# Recognition of a helical surface on a nuclear transport factor 2 family protein

A surface that mixes methionine, valine and leucine with glutamine and arginine poses two problems at once: a partner must cover the nonpolar groups while compensating the polar ones for the water they lose. An antibody Fv faced such a site on the helices and adjoining loops of a bacterial nuclear transport factor 2 family protein. Every verdict on binding came from a predicted interface, so outcomes and structures alike were computed, not measured.

Target sequence: MPIDPLATWHQLLETRNVAGLDALLAPEAVFHSPVVHTPQVGRPVTKMYLAAAFAVFGNESFRYVRELRGPRDAVLEFELEIEGISVNGVDMIKWNDAGQITEFKVMLRPLKAVNLIHQKMGAMLQAGR

Starting design: VH: QVQLVQSGAEVKKPGASVKVSCKASGYTSDNYILEWVRQAPRQGLEWMGEILIALDLIRLNQKFKDRVTMTRDTSTSTVYMELSSLRSEDTAVYYCARLDLGTFDNYWGQGTLVTVSS VL: DIVMTQTPLSLSVTPGQPASISCRSSQSVLSSDGKNALYWYLHKPGQPPQLLIYEASNRASGVPDRFSGSGSGTDFTLKISRVEAEDVGVYYCMQRIEVPPTFGGGTKVEIK

In silico complex, binder last:
Amino acid sequence: MPIDPLATWHQLLETRNVAGLDALLAPEAVFHSPVVHTPQVGRPVTKMYLAAAFAVFGNESFRYVRELRGPRDAVLEFELEIEGISVNGVDMIKWNDAGQITEFKVMLRPLKAVNLIHQKMGAMLQAGR
Amino acid sequence: QVQLVQSGAEVKKPGASVKVSCKASGYTSDNYILEWVRQAPRQGLEWMGEILIALDLIRLNQKFKDRVTMTRDTSTSTVYMELSSLRSEDTAVYYCARLDLGTFDNYWGQGTLVTVSS
Amino acid sequence: DIVMTQTPLSLSVTPGQPASISCRSSQSVLSSDGKNALYWYLHKPGQPPQLLIYEASNRASGVPDRFSGSGSGTDFTLKISRVEAEDVGVYYCMQRIEVPPTFGGGTKVEIK
């Protein structure tokens, strides 16, 4: 049976296992930020953004609330609260025939959440608050 | 190969403004910070502010309050730092520096001497 | 602001001998991702500063292996196993855990 990339993703996220992303991400993986237009191309940079996201979104209020799944893609809707601000978003994920993620796109609402995540991701990528 | 070239030395009077440019060449990624660090005569290094290019996120040292601004011209790959309401204490060498996220490759401009005197 | 305290303020070293520089922060610089946001720079006369050590213990590209960093939280050390003439300059530690990032006061290293 082929390894399910979504099952792997859920496990890595739940355990905050950054090292496991190397096997899950395709070499050509692309990350799409909810804040800026320009995509981030390549496994190393995609891993960097997802690792930062593990830290920023990693709290006990995080939950996936809807999953729409196709043969080679999925949309996972999530909700959480950060500093009293409700955050609602989607992870839009594509994978190849080898079961490796080729696209990871994040969209967020509302505007206050987008602005908060903008600041938190910046701080985390810089190793700050 | 990344190079940072800064604008030339400036002499200003108290109360004026100065705008220092930092032009990058040879880059292929926007996953870096571009920051400004100054050194006054016989003093240590002082961080003034930065822009995280990939996220278009500017952070400034509150010591300067509203006196410092940073702007960017993506068509020329140039970042500007403007310091207003100049005082004699602002006499310093101003450096732009790049720190790549993930790889931590680090590049510095040559420095720009700003002299504030009446 | 986080205060970074360096000791000693200056250091005169016979060529080939080791040197050690201490940096202490007024607050922890350990990030929630388990990495210390602590950096070491060398400012040689007539040159811009250069990065030596990132995240407390990792050498930057092109930095000789005689340089090593250690420590965690609030207490950090830069060691030079064998000081050479080109190592002359002022060494700075820097925290990046919160805004504004701050430098230590510097440690001047000279050759005797």

Numbering is sequential along each chain. Binder residues are marked VH or VL, and unmarked residues belong to the target. Each candidate was made from and compared with the reference, the best design up to that point.

## 1. VH 34, VH 106 and VL 97

With L to N at VH position 34, N to D at VH position 106 and I to L at VL position 97, the predicted strength of binding shrank sharply. Neither VH residue had touched the target consistently, and VL I97 had only grazed A127. The candidate could not be placed reliably on the target, a loss these sparse contacts did not explain.

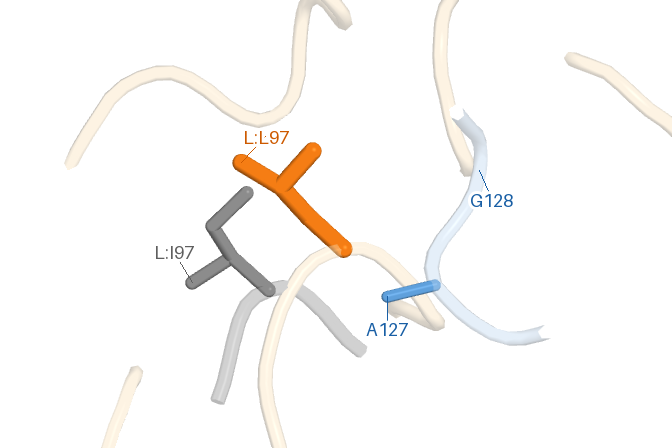
I to L at VL position 97 near target A127 and G128, with the old side chain gray, the new one orange and target residues blue. Dashes in these pictures mark polar contacts in a single prediction; the discussion ignores those that don't recur across predictions.

## 2. VH 31, VH 33 and VL 96

For the candidate with N to M at VH position 31, I to N at VH position 33 and R to N at VL position 96, computed affinity declined steeply. In CDR-H1, VH N31 had hydrogen-bonded to target Q40 and Y49 while lying against M48, and VH I33 had rested on Q126. VL R96 had only brushed Q126 and A127. No dependable complex emerged. Methionine cannot reproduce an amide's hydrogen bonds, which may have been part of the cost.

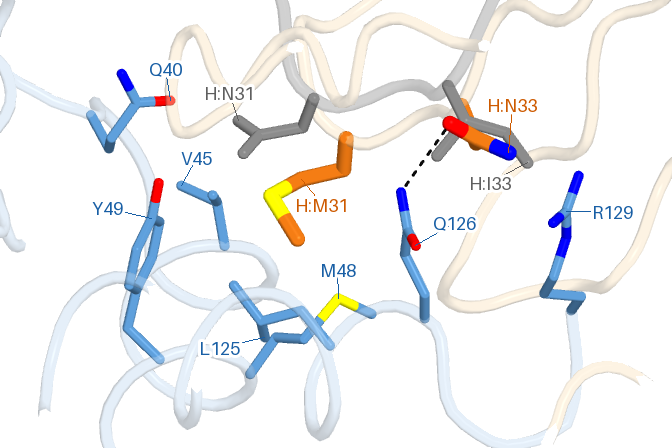
N to M at VH position 31 and I to N at VH position 33, with target Q40, M48, Y49 and Q126.

## 3. VH 31 and VH 102

Per the model, N to V at VH position 31 with G to K at VH position 102 probably impaired recognition severely. Valine offered no polar side chain to target Q40 and Y49. Lysine brought a charge to CDR-H3 where glycine had lightly touched the nonpolar M48. Either could have mattered, but the candidate's placement was too uncertain to tell.

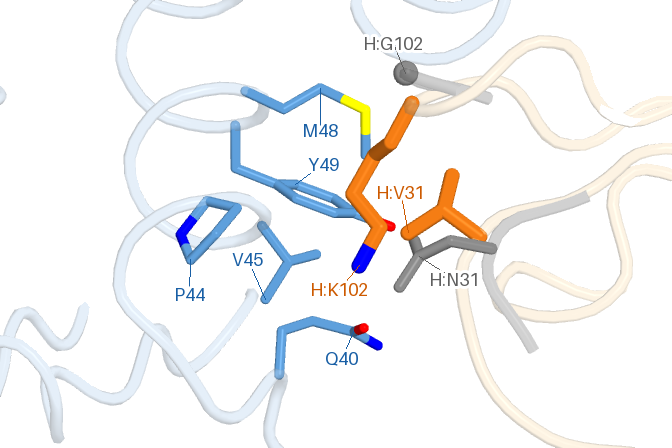
N to V at VH position 31 and G to K at VH position 102, laid onto the reference pose near target Q40, P44, V45, M48 and Y49.

## 4. VH 52 and VL 97

When L to I at VH position 52 and I to M at VL position 97 were applied, predicted binding went far down. VH L52 in CDR-H2 had lain against target G122, where the lack of a side chain exposes the helix backbone. Isoleucine branches closer to its own backbone and may have fitted there poorly. No clear binding geometry resulted, and the VL substitution near A127 could also have contributed.

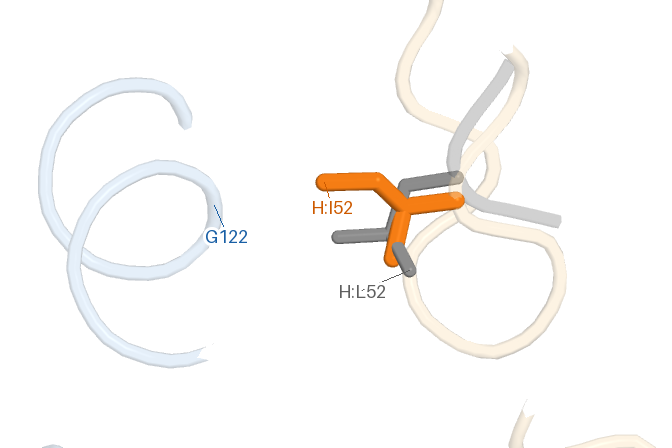
L to I at VH position 52 beside target G122.

## 5. VH 57 and VH 102

With L to I at VH position 57 and G to P at VH position 102, the modelled strength of binding grew. VH L57 had covered target H118, Q119 and G122, whereas isoleucine kept only H118. Proline, however, extended glycine's faint contact with M48 into packing against P44, V45 and M48. Its nonpolar ring plausibly suited this patch and may have stiffened CDR-H3, although neither substitution was tested alone. Both passed into the new reference.

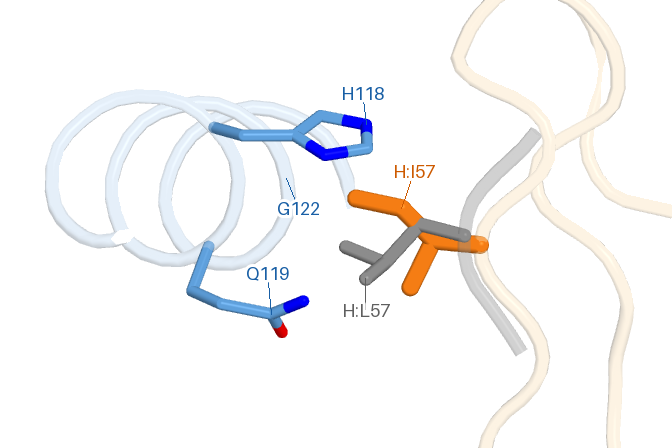
L to I at VH position 57 with target H118, Q119 and G122.

## 6. VH 31 and VH 59

For N to R at VH position 31 with R to K at VH position 59, predicted affinity declined greatly. VH R59 had lain along target A123 and Q126 and hydrogen-bonded to the latter. Lysine might not have reached as well, while arginine was probably too long to replace VH N31 between Q40 and Y49. No trustworthy structure was available to check either idea.

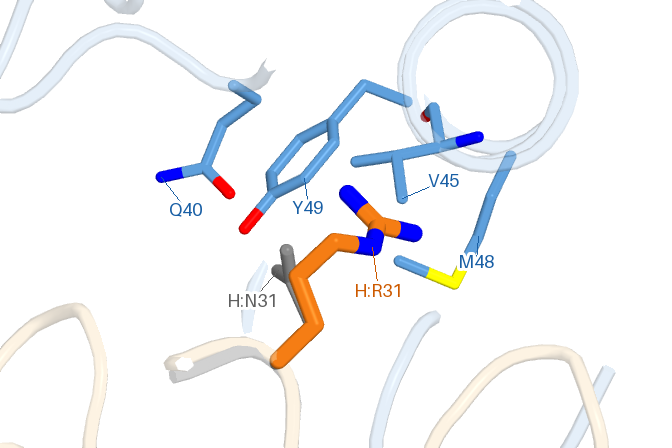
N to R at VH position 31, overlaid on the reference pose with target Q40, V45, M48 and Y49.

## 7. VH 54 and VL 97

According to the model, A to D at VH position 54 with I to V at VL position 97 probably did great harm to recognition. VH A54 had sat at the edge of target V36, Q40 and Y49, and VL I97 still only skimmed A127. The complex became ill-defined, perhaps because a carboxylate was costly to bury beside valine and tyrosine.

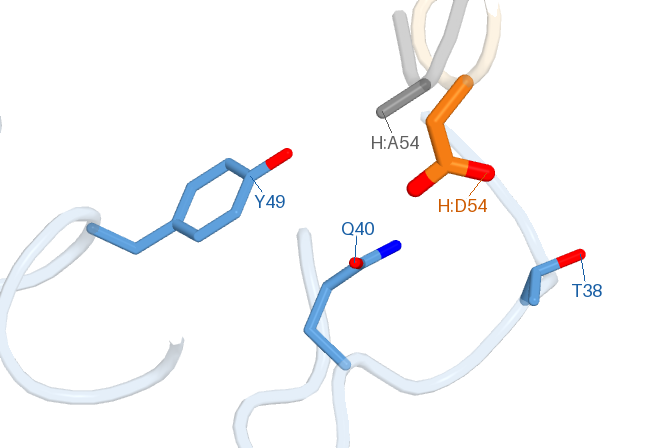
A to D at VH position 54, laid onto the reference pose near target T38, Q40 and Y49.

## 8. VH 33 and VL 97

Once I to H at VH position 33 and I to F at VL position 97 were introduced, computed binding dropped steeply. Rings replaced the aliphatic side chains that had pressed on target Q126 and grazed A127, respectively. A mismatch in shape was plausible, though the candidate had no settled orientation to confirm it.

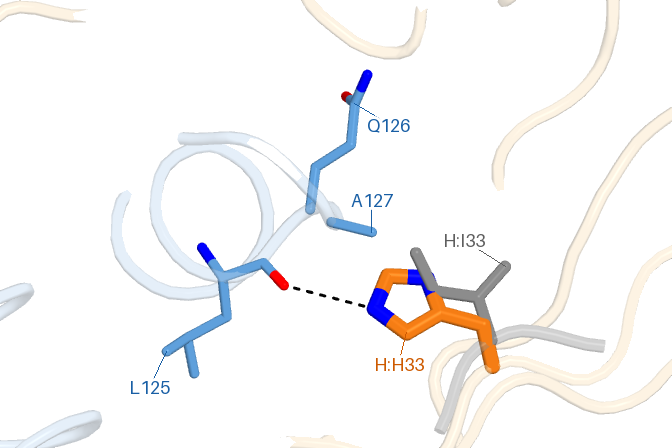
I to H at VH position 33 with target L125, Q126 and A127.

## 9. VL 55 and VL 99

With E to Q at VL position 55 and V to Y at VL position 99, the expected strength of binding shrank greatly. VL E55 had made marginal contact with target R129, and VL V99 had no regular partner. Removing a negative charge near arginine may have weakened an attraction, but such slight contacts did not account for the loss of a well-defined complex.

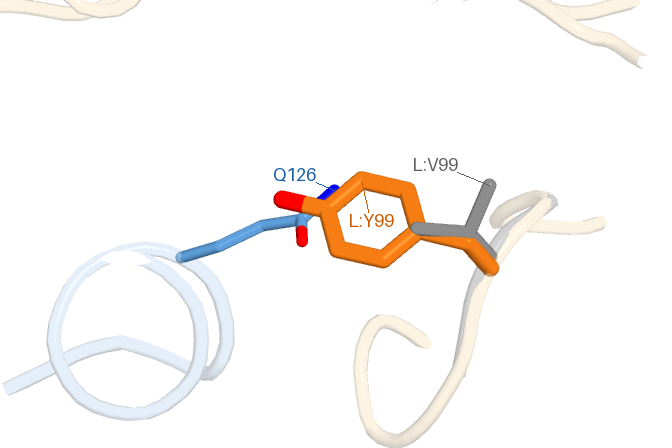
V to Y at VL position 99, overlaid on the reference pose with target Q126.

## 10. VH 31 and VL 55

For N to V at VH position 31 with E to Y at VL position 55, modelled affinity declined sharply. The pair removed both the amide that bonded to target Q40 and Y49 and the carboxylate near R129. The binder's position became uncertain, and the two effects could not be separated.

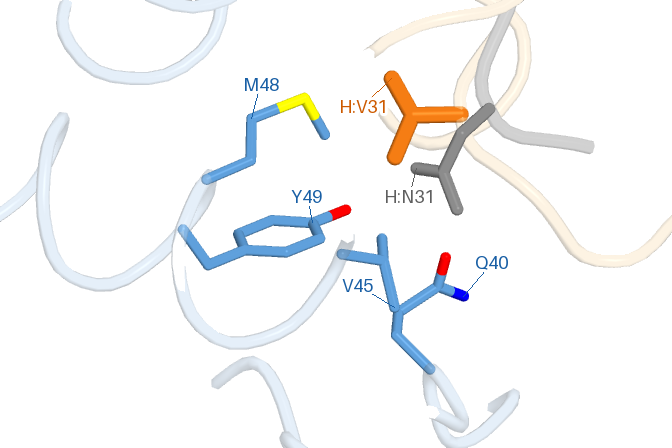
N to V at VH position 31 among target Q40, V45, M48 and Y49.

## 11. VH 33 and VH 104

Per the model, I to F at VH position 33 with F to W at VH position 104 probably impaired recognition, though less drastically than the earlier losses. VH I33 had leaned on target Q126, and VH F104 had just reached R129. Both side chains grew, so crowding near the end of the target chain was possible, but no reliable arrangement was obtained.

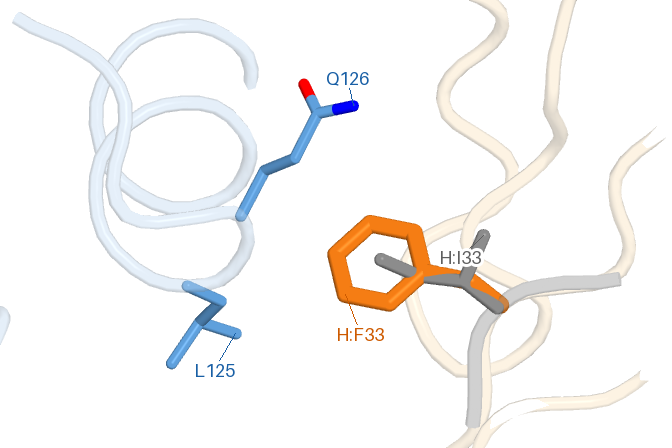
I to F at VH position 33 beside target L125 and Q126.

## 12. VH 31, VL 33 and VL 99

When N to S at VH position 31, D to I at VL position 33 and V to D at VL position 99 were applied, predicted binding fell a long way. Serine, although polar, may have been too short to bridge target Q40 and Y49. Isoleucine replaced an acidic residue that had lain against R129, while VL V99 had made no lasting contact. The new contacts could not be assigned with confidence.

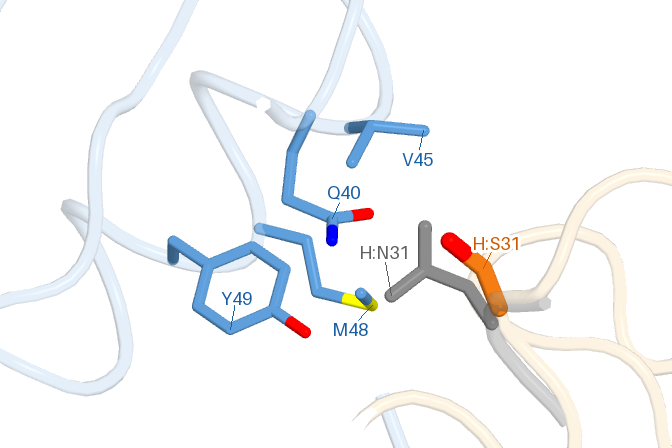
N to S at VH position 31, laid onto the reference pose with target Q40, V45, M48 and Y49.

## 13. VH 52 and VH 55

With L to F at both VH positions 52 and 55, the predicted strength of binding grew greatly. VH L52 had touched target G122 and L125, and phenylalanine added Q126. VH L55 had met V36 and M121; its replacement also packed against V35, Y49, H118, G122 and L125, keeping the backbone hydrogen bond to H118.

Broad, flat rings probably suited the exposed helix at G122 and filled the neighbouring hydrophobic surface more completely, though their separate shares were unknown. Elsewhere, VH I33 gained contact with R129, VH I57 with G122 and VL A37 with G128. This candidate became the reference.

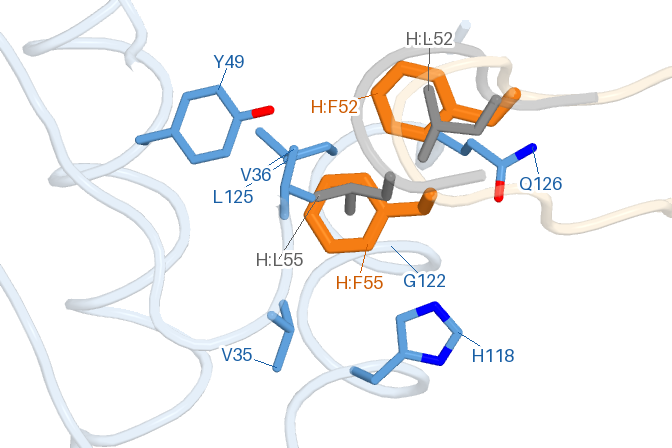
L to F at VH positions 52 and 55, with target V35, V36, Y49, H118, G122, L125 and Q126.

## 14. VH 102, VL 31 and VL 96

For P to L at VH position 102, S to R at VL position 31 and R to S at VL position 96, computed affinity improved. Leucine kept proline's contacts with target P44, V45 and M48. VL S31 had lacked a steady partner, whereas arginine lay against G128 and hydrogen-bonded to its backbone. VL R96 had touched G128 and R129, with a backbone-to-backbone hydrogen bond to G128; serine instead touched R129 and bonded to its backbone.

Target R129 also gained salt bridges to VH E35 and VH E50, and VL Y39 moved its hydrogen bond from the backbone of G128 to that of R129. VH L101 lost contact with M48, and VL A37 with G128. Removing a bulky cation at VL position 96 may have let R129 reach the glutamates, but no candidate isolated that effect. All three substitutions were carried forward.

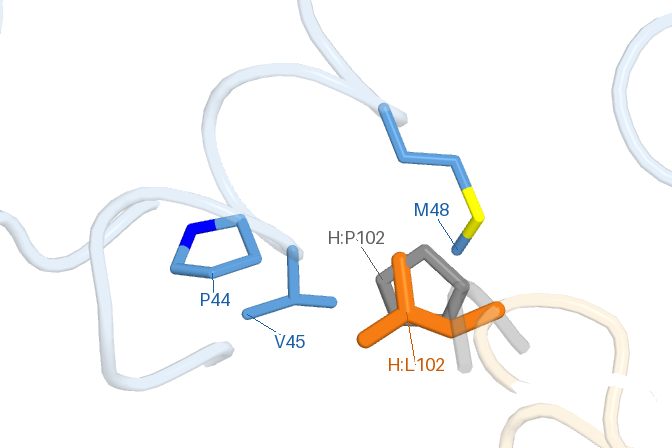
P to L at VH position 102 with target P44, V45 and M48.

## 15. VH 31 and VH 55

In the model, N to Y at VH position 31 with F to S at VH position 55 probably weakened recognition severely. Serine could hardly cover the surface that VH F55 had spanned, including target V35, V36, M121 and L125. Tyrosine was also unlikely to reproduce the compact bridge between Q40 and Y49. No convincing complex remained.

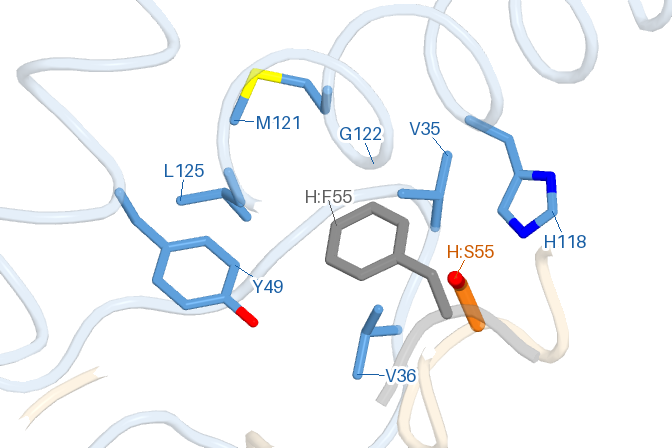
F to S at VH position 55, overlaid on the reference pose with target V35, V36, Y49, H118, M121 and L125.

## 16. VH 52, VH 55 and VH 102

When F to L at VH positions 52 and 55 and L to R at VH position 102 were applied, expected binding went down sharply. Both rings were withdrawn from around target G122 and L125, and a charge replaced the leucine facing P44, V45 and M48. The candidate had no secure placement. Because earlier references had formed defined complexes with leucines at VH positions 52 and 55, the arginine may have added to the loss.

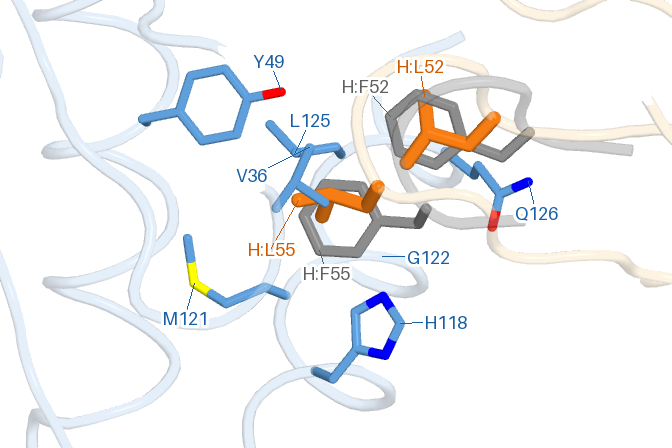
F to L at VH positions 52 and 55, with target V36, Y49, H118, M121, G122, L125 and Q126.

## What the site asked of a binder

Candidate 14 was the best overall, with predicted binding far above that of the start. It carried the new residues VH F52, VH F55, VH I57, VH L102, VL R31 and VL S96.

Final design: VH: QVQLVQSGAEVKKPGASVKVSCKASGYTSDNYILEWVRQAPRQGLEWMGEIFIAFDIIRLNQKFKDRVTMTRDTSTSTVYMELSSLRSEDTAVYYCARLDLLTFDNYWGQGTLVTVSS VL: DIVMTQTPLSLSVTPGQPASISCRSSQSVLRSDGKNALYWYLHKPGQPPQLLIYEASNRASGVPDRFSGSGSGTDFTLKISRVEAEDVGVYYCMQSIEVPPTFGGGTKVEIK

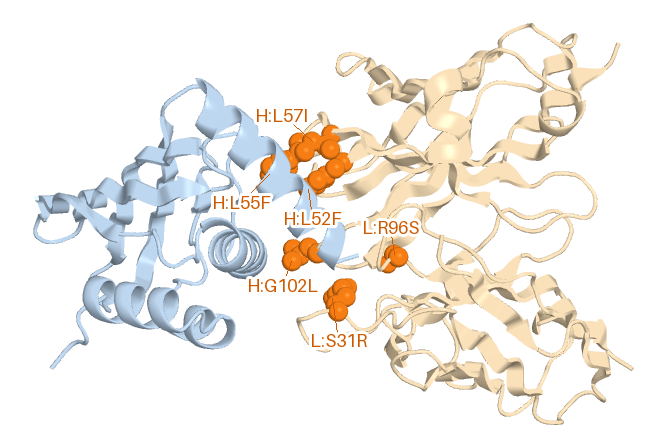
The final complex, with the target pale blue, the binder pale orange and side chains that differ from the start as orange spheres.

The predictions favored aromatic rings at VH positions 52 and 55, covering the target helix around G122 and reaching V35, V36 and Y49. They also favored a nonpolar residue, proline or leucine, at VH position 102 against P44, V45 and M48. Around target R129, the preferred design combined charge complementarity from VH E35 and VH E50 with nonpolar walls from VH I33, L99, L101 and F104. VL R31, Y39 and the small S96 bonded to the backbone of target G128 and R129.

Asparagine at VH position 31 supplied hydrogen bonds to target Q40 and Y49, and every candidate that replaced it fared far worse in the predictions. The model likewise disfavored candidates with rings or polar groups at VH position 33, charges at VH positions 54 or 102, or loss of the acidic VL residues near R129. Since substitutions always came in groups, these preferences were firmer for the combinations than for any single residue.